The target is TcrX, a putative transcriptional regulatory protein from Calidithermus, and the sequence used may be just one domain of it.

Target sequence: MARVLIIEDGLMIQGYLRRVLRVAGFQVESVLSGEEGLKAVREYRPEVVILDYWLPGANGLTVLSQLKLERPGLPVILLTANDDPEVRREALALGADRFEVKPIDPQRLLDVVQGVLGTASG

The site centres on a target helix carrying Leu11, Met12, Ile13, Gly15, Tyr16, Arg19, Val20 and Val23. Beside it lie the stretch from Val101 to Pro106 and loops bearing Gly10, Trp54 and Ala81. The binder is a 69-residue minibinder that meets this surface with two helices and their connecting loop.

Starting binder: SEIERRRRRTIKKIEVLIETFIWVLEFLARTGEEDGEEFFREFRRFFRREMRRAFRELEELAEEEEEED

Co-folded model of the target and the binder:
Amino acid sequence: MARVLIIEDGLMIQGYLRRVLRVAGFQVESVLSGEEGLKAVREYRPEVVILDYWLPGANGLTVLSQLKLERPGLPVILLTANDDPEVRREALALGADRFEVKPIDPQRLLDVVQGVLGTASG
Amino acid sequence: SEIERRRRRTIKKIEVLIETFIWVLEFLARTGEEDGEEFFREFRRFFRREMRRAFRELEELAEEEEEED
């Protein structure tokens, strides 16, 4: 099953995402910062990244830009509590494959993840 | 309106925490995984900690707002 990387500093939300995805059969790794995320992309080579906007030290758009620079074809789902339409536009312009707003239910999460993987595999 | 922006952010975090907690309860009830009790115990601990932090942030913002007035 596909490898998912979660970049999220909230341990509760991170645990939720990991549990839902692992029960569905995904391999899941998670990190607490953008810097750790970039390292994890190189080491674990995830097939999709779930990225939060509010991270320590930098916002998620900066991390998104760096991820796409290193791996342009890597699907990135921005999942955030920040529902500002301007952030959505910037995320999509920087190459985010999906922009989703927290809270996200388990089925929606799975649909989004499977959707970006299905498109890439198709 | 910096304080108000920060307050909205914190309130949104609280909303996310509560909704996620509800969905975890429903998800665990439906799936019945063998390590569900251990997961829920840890998850509940994180939930309490995150909620306390968020309410402290709201208290700090209220104090800052009074000082600006």

All structures and binding effects here are computed, and only experiments could confirm them. Each trial mutates the incumbent, the best binder so far, and is judged against it.

## Trial 1: Arg9Ala

Arg9, in the binder's first helix, lies against target Trp54. Engagement of the target by the Arg9Ala variant is predicted to wane, and the incumbent stays. The variant cannot be placed reliably, but alanine is probably too short to cover the indole ring as arginine does.

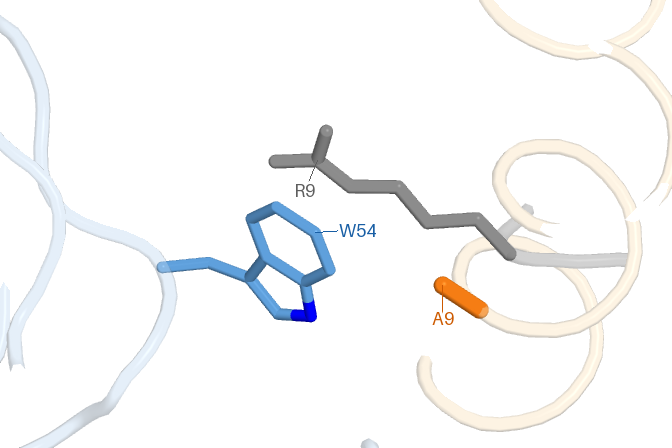
Arg9Ala beside target Trp54, with the old side chain in gray, the new one in orange and target residues in blue. Only one of the repeated predictions is pictured each time, with dashes for its possible hydrogen bonds; the discussion ignores those that don't recur across predictions.

## Trial 2: Val16Trp

Further along that helix, Val16 touches target Ile13 and Lys102. Modeling suggests that Val16Trp costs the binder affinity, so it is dropped. No dependable binding geometry emerges; an indole may be too bulky for this space.

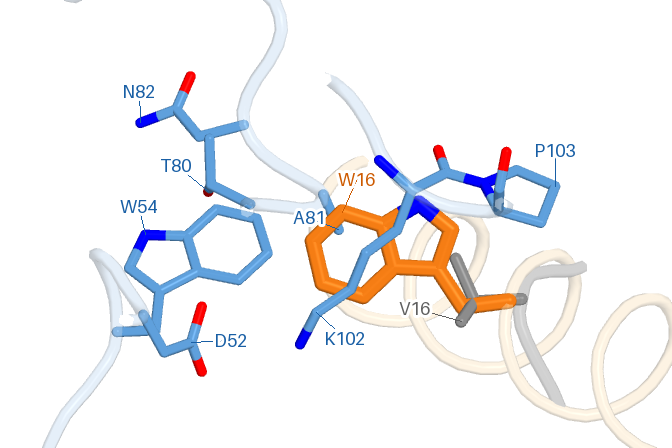
Val16Trp laid onto the earlier design's pose, near target Trp54, Ala81, Lys102 and Pro103.

## Trial 3: Leu28Tyr

Leu28, late in the first helix, only grazes target Arg19. Leu28Tyr is expected to weaken binding and is not kept. The variant's placement is uncertain, and so marginal a starting contact does not explain the loss.

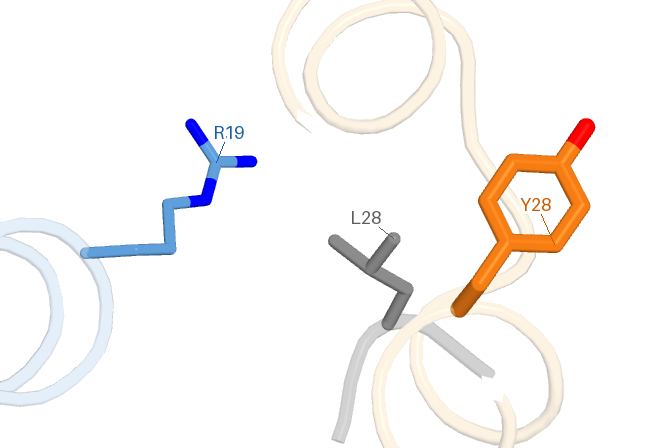
Leu28Tyr laid onto the earlier design's pose, beside target Arg19.

## Trial 4: Arg9Glu + Phe47Trp

Binder Arg9 rests on target Trp54, while Phe47, in the second helix, meets target Met12. Under Arg9Glu + Phe47Trp, the modeled interface becomes weaker, and both are discarded. The complex is too uncertain to read. Losing arginine's contact with the indole would fit the alanine result, but the larger ring at 47 could also be responsible.

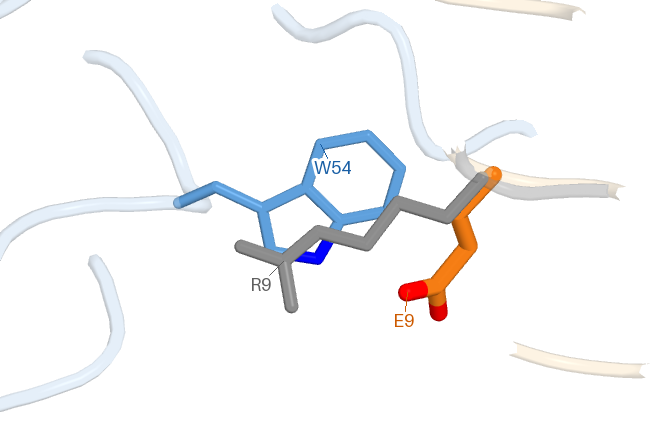
Arg9Glu laid onto the earlier design's pose, beside target Trp54.

## Trial 5: Phe39Met

Phe39, in the binder's second helix, covers target Gly15 and Arg19. Prediction places Phe39Met about level with the incumbent, which is retained. Methionine may be an adequate hydrophobic substitute, though without a trustworthy model of the complex this is tentative.

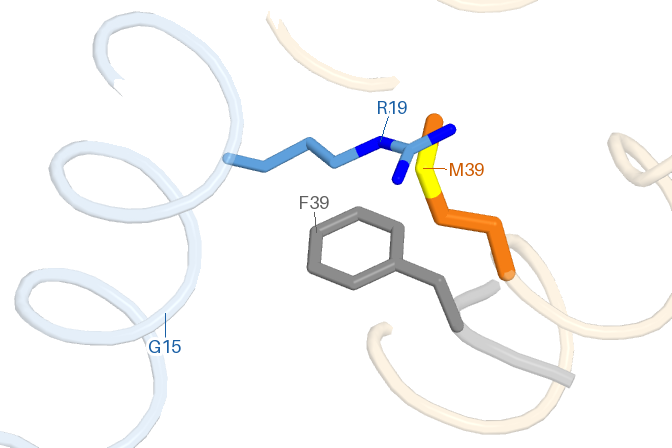
Phe39Met with target Gly15 and Arg19.

## Trial 6: Trp23Leu

Trp23, in the binder's first helix, spans target Tyr16, Pro103, Ile104, Asp105 and Pro106. Predicted engagement by the Trp23Leu variant intensifies greatly, and it becomes the incumbent.

Leucine keeps only target Tyr16 and Asp105, but binder Lys13 now reaches target Trp54, and binder Val16 reaches target Ala81. I infer that the indole props the helix away from the surface, whereas a smaller hydrophobic group lets it settle. A residue that touches many neighbours does not necessarily fit well.

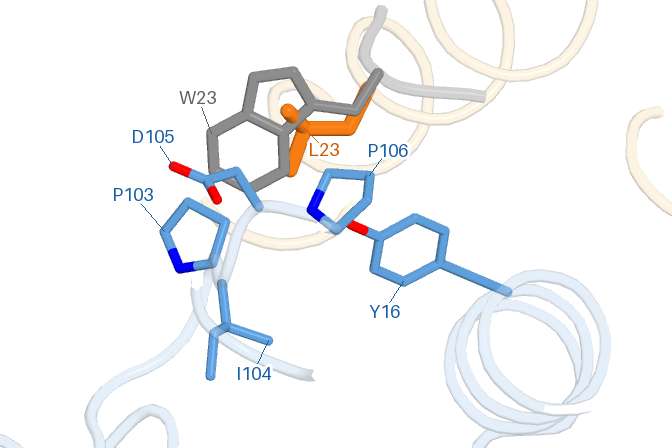
Trp23Leu with target Tyr16 and Pro103 through Pro106.

## Trial 7: Lys12Arg + Phe46Leu

In the first helix, Lys12 touches target Ala81 and forms a salt bridge with target Asp83. In the second, Phe46 lies on target Leu11 and Met12. Modeling suggests that the binder gains affinity with Lys12Arg + Phe46Leu, and both are carried forward.

Arg12 gives up the salt bridge but stays against target Ala81 and hydrogen-bonds to the backbone of target Ala81 and Lys102. Leu46 keeps both of its predecessor's partners, and binder Phe43 picks up target Tyr16. A guanidinium can donate to several carbonyls at once, an attractive explanation, though neither mutation is tested alone.

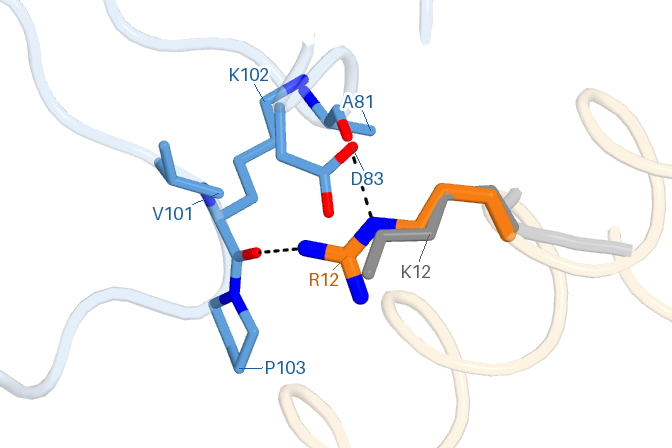
Lys12Arg with target Ala81, Asp83 and Val101 through Pro103.

## Trial 8: Leu17Arg + Phe43Thr + Phe47Tyr

Binder Leu17, in the first helix, and Phe43 and Phe47, in the second, all surround target Met12; Phe43 also touches target Tyr16. Leu17Arg + Phe43Thr + Phe47Tyr is expected to improve binding, and this variant takes over as incumbent.

All three new residues still contact target Met12, although Thr43 lacks the Tyr16 contact, so the contacts do not account for the gain. Perhaps more polar side chains suit the rim of this patch while still offering carbon to the methionine. The credit belongs to the set.

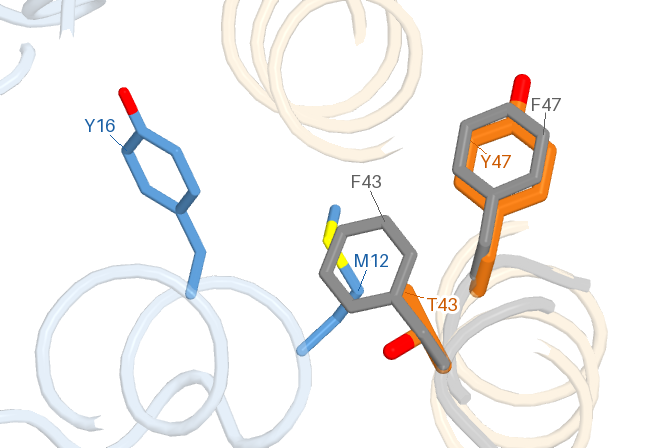
Phe43Thr + Phe47Tyr with target Met12 and Tyr16.

## Trial 9: Glu19Gln + Phe27Tyr + Ala62Thr

In the first helix, Glu19 leans on target Pro103, and Phe27 on target Arg19, Val20, Val23 and Pro106. Ala62, far along the second helix, has no lasting contact. Under Glu19Gln + Phe27Tyr + Ala62Thr, the predicted interface is neither stronger nor weaker, so the incumbent stands.

Gln19 keeps the proline, Tyr27 keeps only target Val20 and Pro106, and Thr62 remains off the interface. Binder Phe21 comes onto target Met12. These modest substitutions seem tolerated, though their effects could be cancelling.

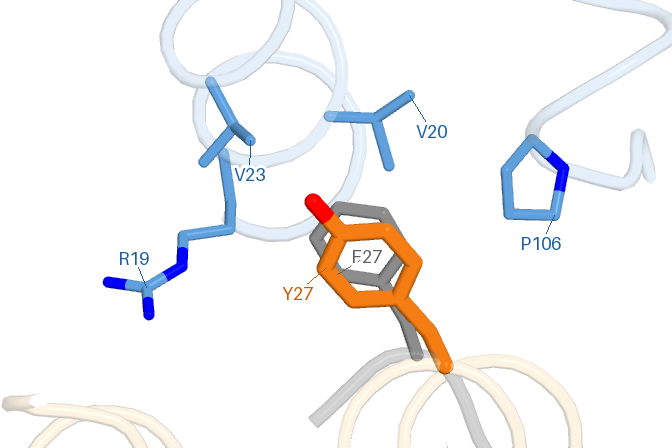
Phe27Tyr with target Arg19, Val20, Val23 and Pro106.

## Trial 10: Leu23Asn + Phe27Arg

Binder Leu23 touches target Tyr16 and Asp105, and a turn later Phe27 covers target Arg19, Val20, Val23 and Pro106. The calculation puts Leu23Asn + Phe27Arg below the incumbent, and the pair is rejected.

Asn23 retains only target Tyr16. Arg27 retains target Val20 but brings its positive charge close to target Arg19. The binder's loop adjusts: Glu33 trades packing against that arginine for a salt bridge, and Glu34 makes a backbone hydrogen bond to it. Binder Phe39 loses target Gly15, while Phe21 gains target Met12. The new polar bonds probably cannot offset lost hydrophobic cover and charge repulsion, though the two mutations cannot be separated.

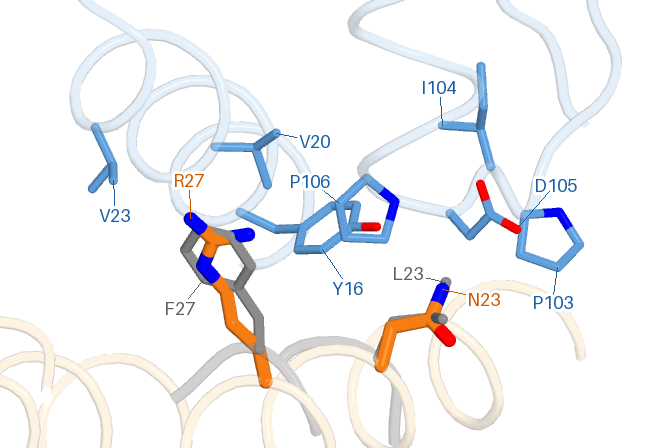
Leu23Asn + Phe27Arg with target Tyr16, Val20, Val23 and Pro103 through Pro106.

## Trial 11: Ile11Lys + Lys13Glu + Glu19Gln

Along the binder's first helix, Ile11 makes no persistent contact, Lys13 touches target Trp54, and Glu19 touches target Pro103. Modeled engagement by the Ile11Lys + Lys13Glu + Glu19Gln variant is essentially unchanged, and it is not adopted. Lys11 stays clear of the target, and the others keep their partners. Those contacts may depend more on side-chain methylenes than on charge.

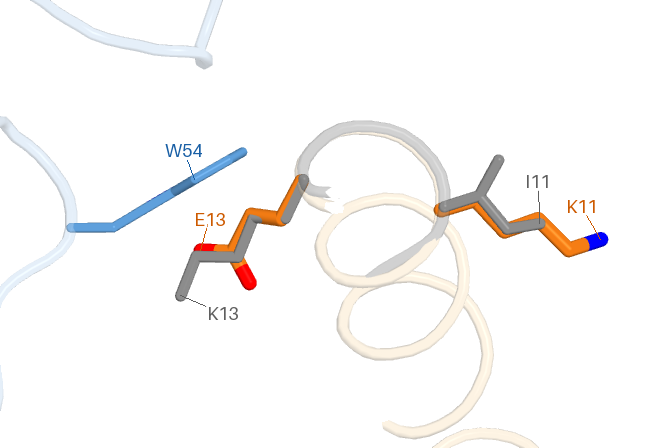
Ile11Lys + Lys13Glu with target Trp54.

## Trial 12: Val16Leu

Binder Val16 now sits against target Ala81 and Lys102. Modeling suggests that the binder loses affinity with Val16Leu, so valine stays.

Leucine keeps target Lys102 and reaches Ile13 and Pro103, but loses Ala81; binder Phe21 again meets target Met12. Together with the tryptophan result, this suggests a tight spot where extra bulk disturbs the seating of the helix.

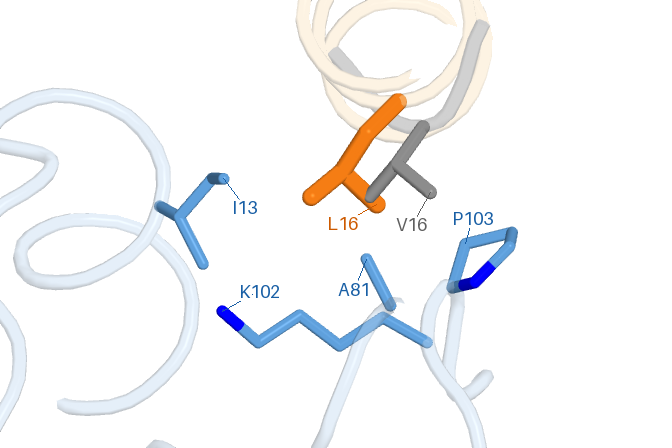
Val16Leu with target Ile13, Ala81, Lys102 and Pro103.

## Trial 13: Glu19Pro + Thr43Leu

Binder Glu19 contacts target Pro103, and Thr43 contacts target Met12. Glu19Pro + Thr43Leu is expected to leave binding much as it is, and the incumbent remains.

Pro19 still meets target Pro103, Leu43 adds target Gly15 and Tyr16, and binder Phe21 touches target Met12. Either the extra packing is worth little, or it is offset by putting proline, which has no amide hydrogen, inside a helix.

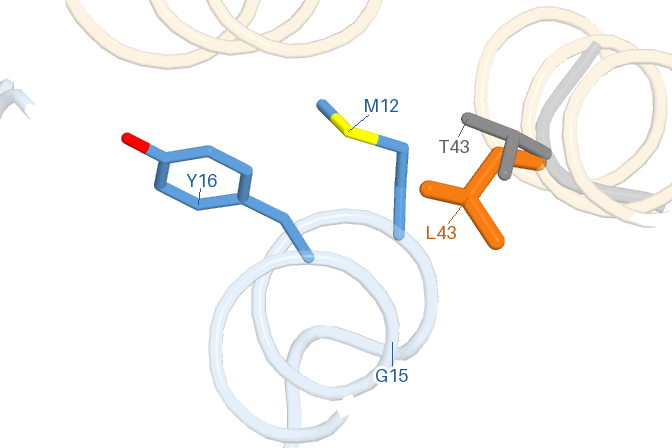
Thr43Leu with target Met12, Gly15 and Tyr16.

## Trial 14: Arg12Trp + Lys13Met + Phe39Asp

In the incumbent, Arg12 lies against target Trp54 and Ala81 and hydrogen-bonds to the backbone of Ala81 and Lys102. Binder Lys13 also touches target Trp54, and Phe39 covers target Gly15 and Arg19. Under Arg12Trp + Lys13Met + Phe39Asp, the interface is predicted to become far weaker, and all three are dropped.

There is no credible bound arrangement to inspect. Tryptophan cannot reproduce arginine's spread of hydrogen bonds, and aspartate puts a charge where a ring lay. Either could be costly, and the methionine's part is unknown.

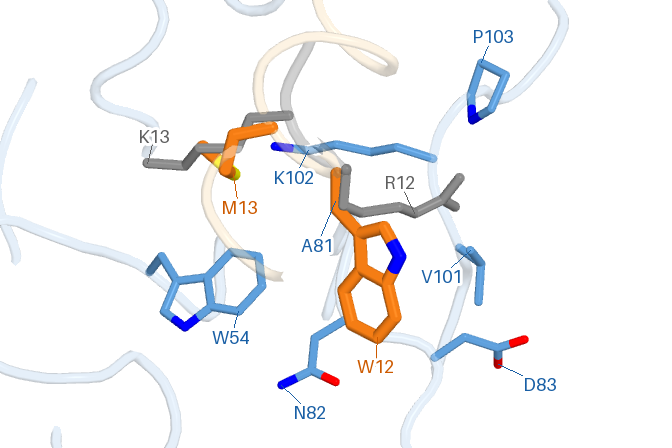
Arg12Trp + Lys13Met with target Trp54, Ala81 through Asp83 and Val101 through Pro103.

## Trial 15: Arg49Leu + Glu50Asp

In the binder's second helix, Arg49 brushes target Leu11, and Glu50 hydrogen-bonds to the backbone of target Leu11 and Met12. Prediction places Arg49Leu + Glu50Asp below the incumbent, so neither is kept.

Leu49 has no consistent partner. Asp50 preserves the hydrogen bonds and adds packing against target Gly10 and Leu11, so the contacts offer no clear explanation. The shorter acid may reach the backbone with poorer geometry, or losing the arginine may matter.

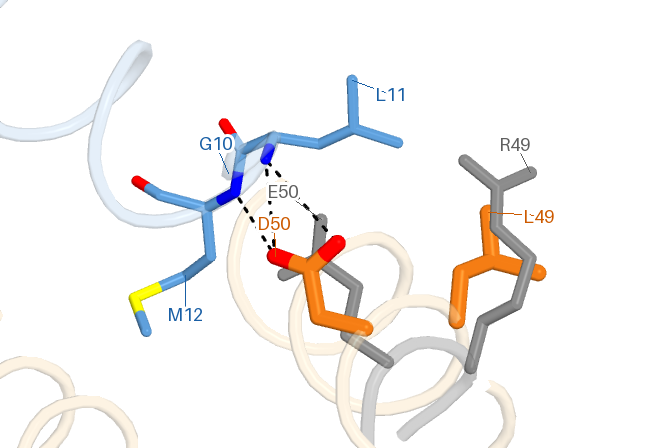
Arg49Leu + Glu50Asp with target Gly10, Leu11 and Met12.

## Trial 16: Phe27Tyr

Phe27Tyr now comes alone, replacing the binder ring that covers target Arg19, Val20, Val23 and Pro106. Predicted engagement stays about the same, and phenylalanine is retained. Tyrosine again touches only target Val20 and Pro106, which suggests that an aromatic ring against these two is sufficient.

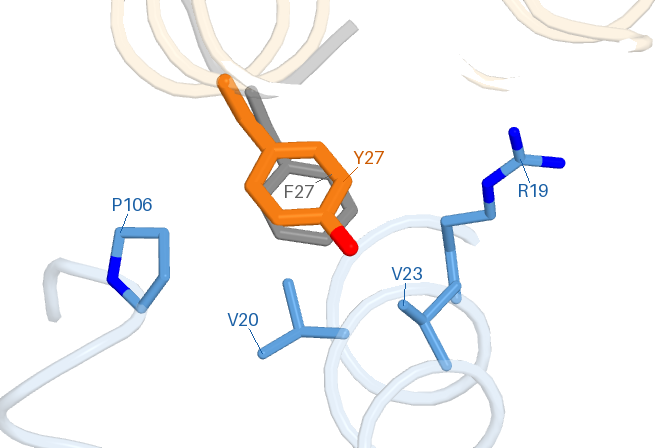
Phe27Tyr with target Arg19, Val20, Val23 and Pro106.

## The final design

The best design is the one from trial 8, carrying Lys12Arg + Leu17Arg + Trp23Leu + Phe43Thr + Phe46Leu + Phe47Tyr. It is predicted to bind far better than the start, with a confidently modeled interface.

Final binder: SEIERRRRRTIRKIEVRIETFILVLEFLARTGEEDGEEFFRETRRLYRREMRRAFRELEELAEEEEEED

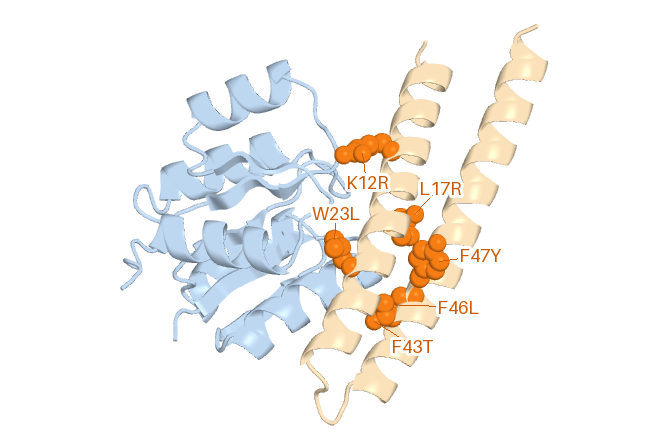
The final complex, with the target in pale blue, the binder in pale orange and side chains that differ from the start as orange spheres.

## What the target wants

The predictions favor a closely seated first helix, with compact valine at binder position 16, medium-sized hydrophobic leucine at 23 and an aromatic ring at 27 over target Val20 and Pro106. They favor keeping Arg9 on target Trp54 and, on evidence from combined mutations, Arg12 against the backbone of target Ala81 and Lys102.

In the favored model, binder Arg17, Thr20, Thr43, Leu46 and Tyr47 enclose target Met12, a patch that accepts partly polar side chains. Binder Thr20 and Val24 meet target Tyr16, Glu50 binds the backbone of target Leu11 and Met12, and Phe39, Glu33 and Asp35 gather around target Arg19, the last through a salt bridge. Binder positions 13 and 19 appear permissive.

The predictions argue against extra bulk at binder position 16, tryptophan at 23 and tyrosine at 28. Less certainly, since these changes came in combination, they disfavor making 23 and 27 polar, especially with a positive charge near target Arg19, and placing tryptophan at 12 or aspartate at 39 or 50.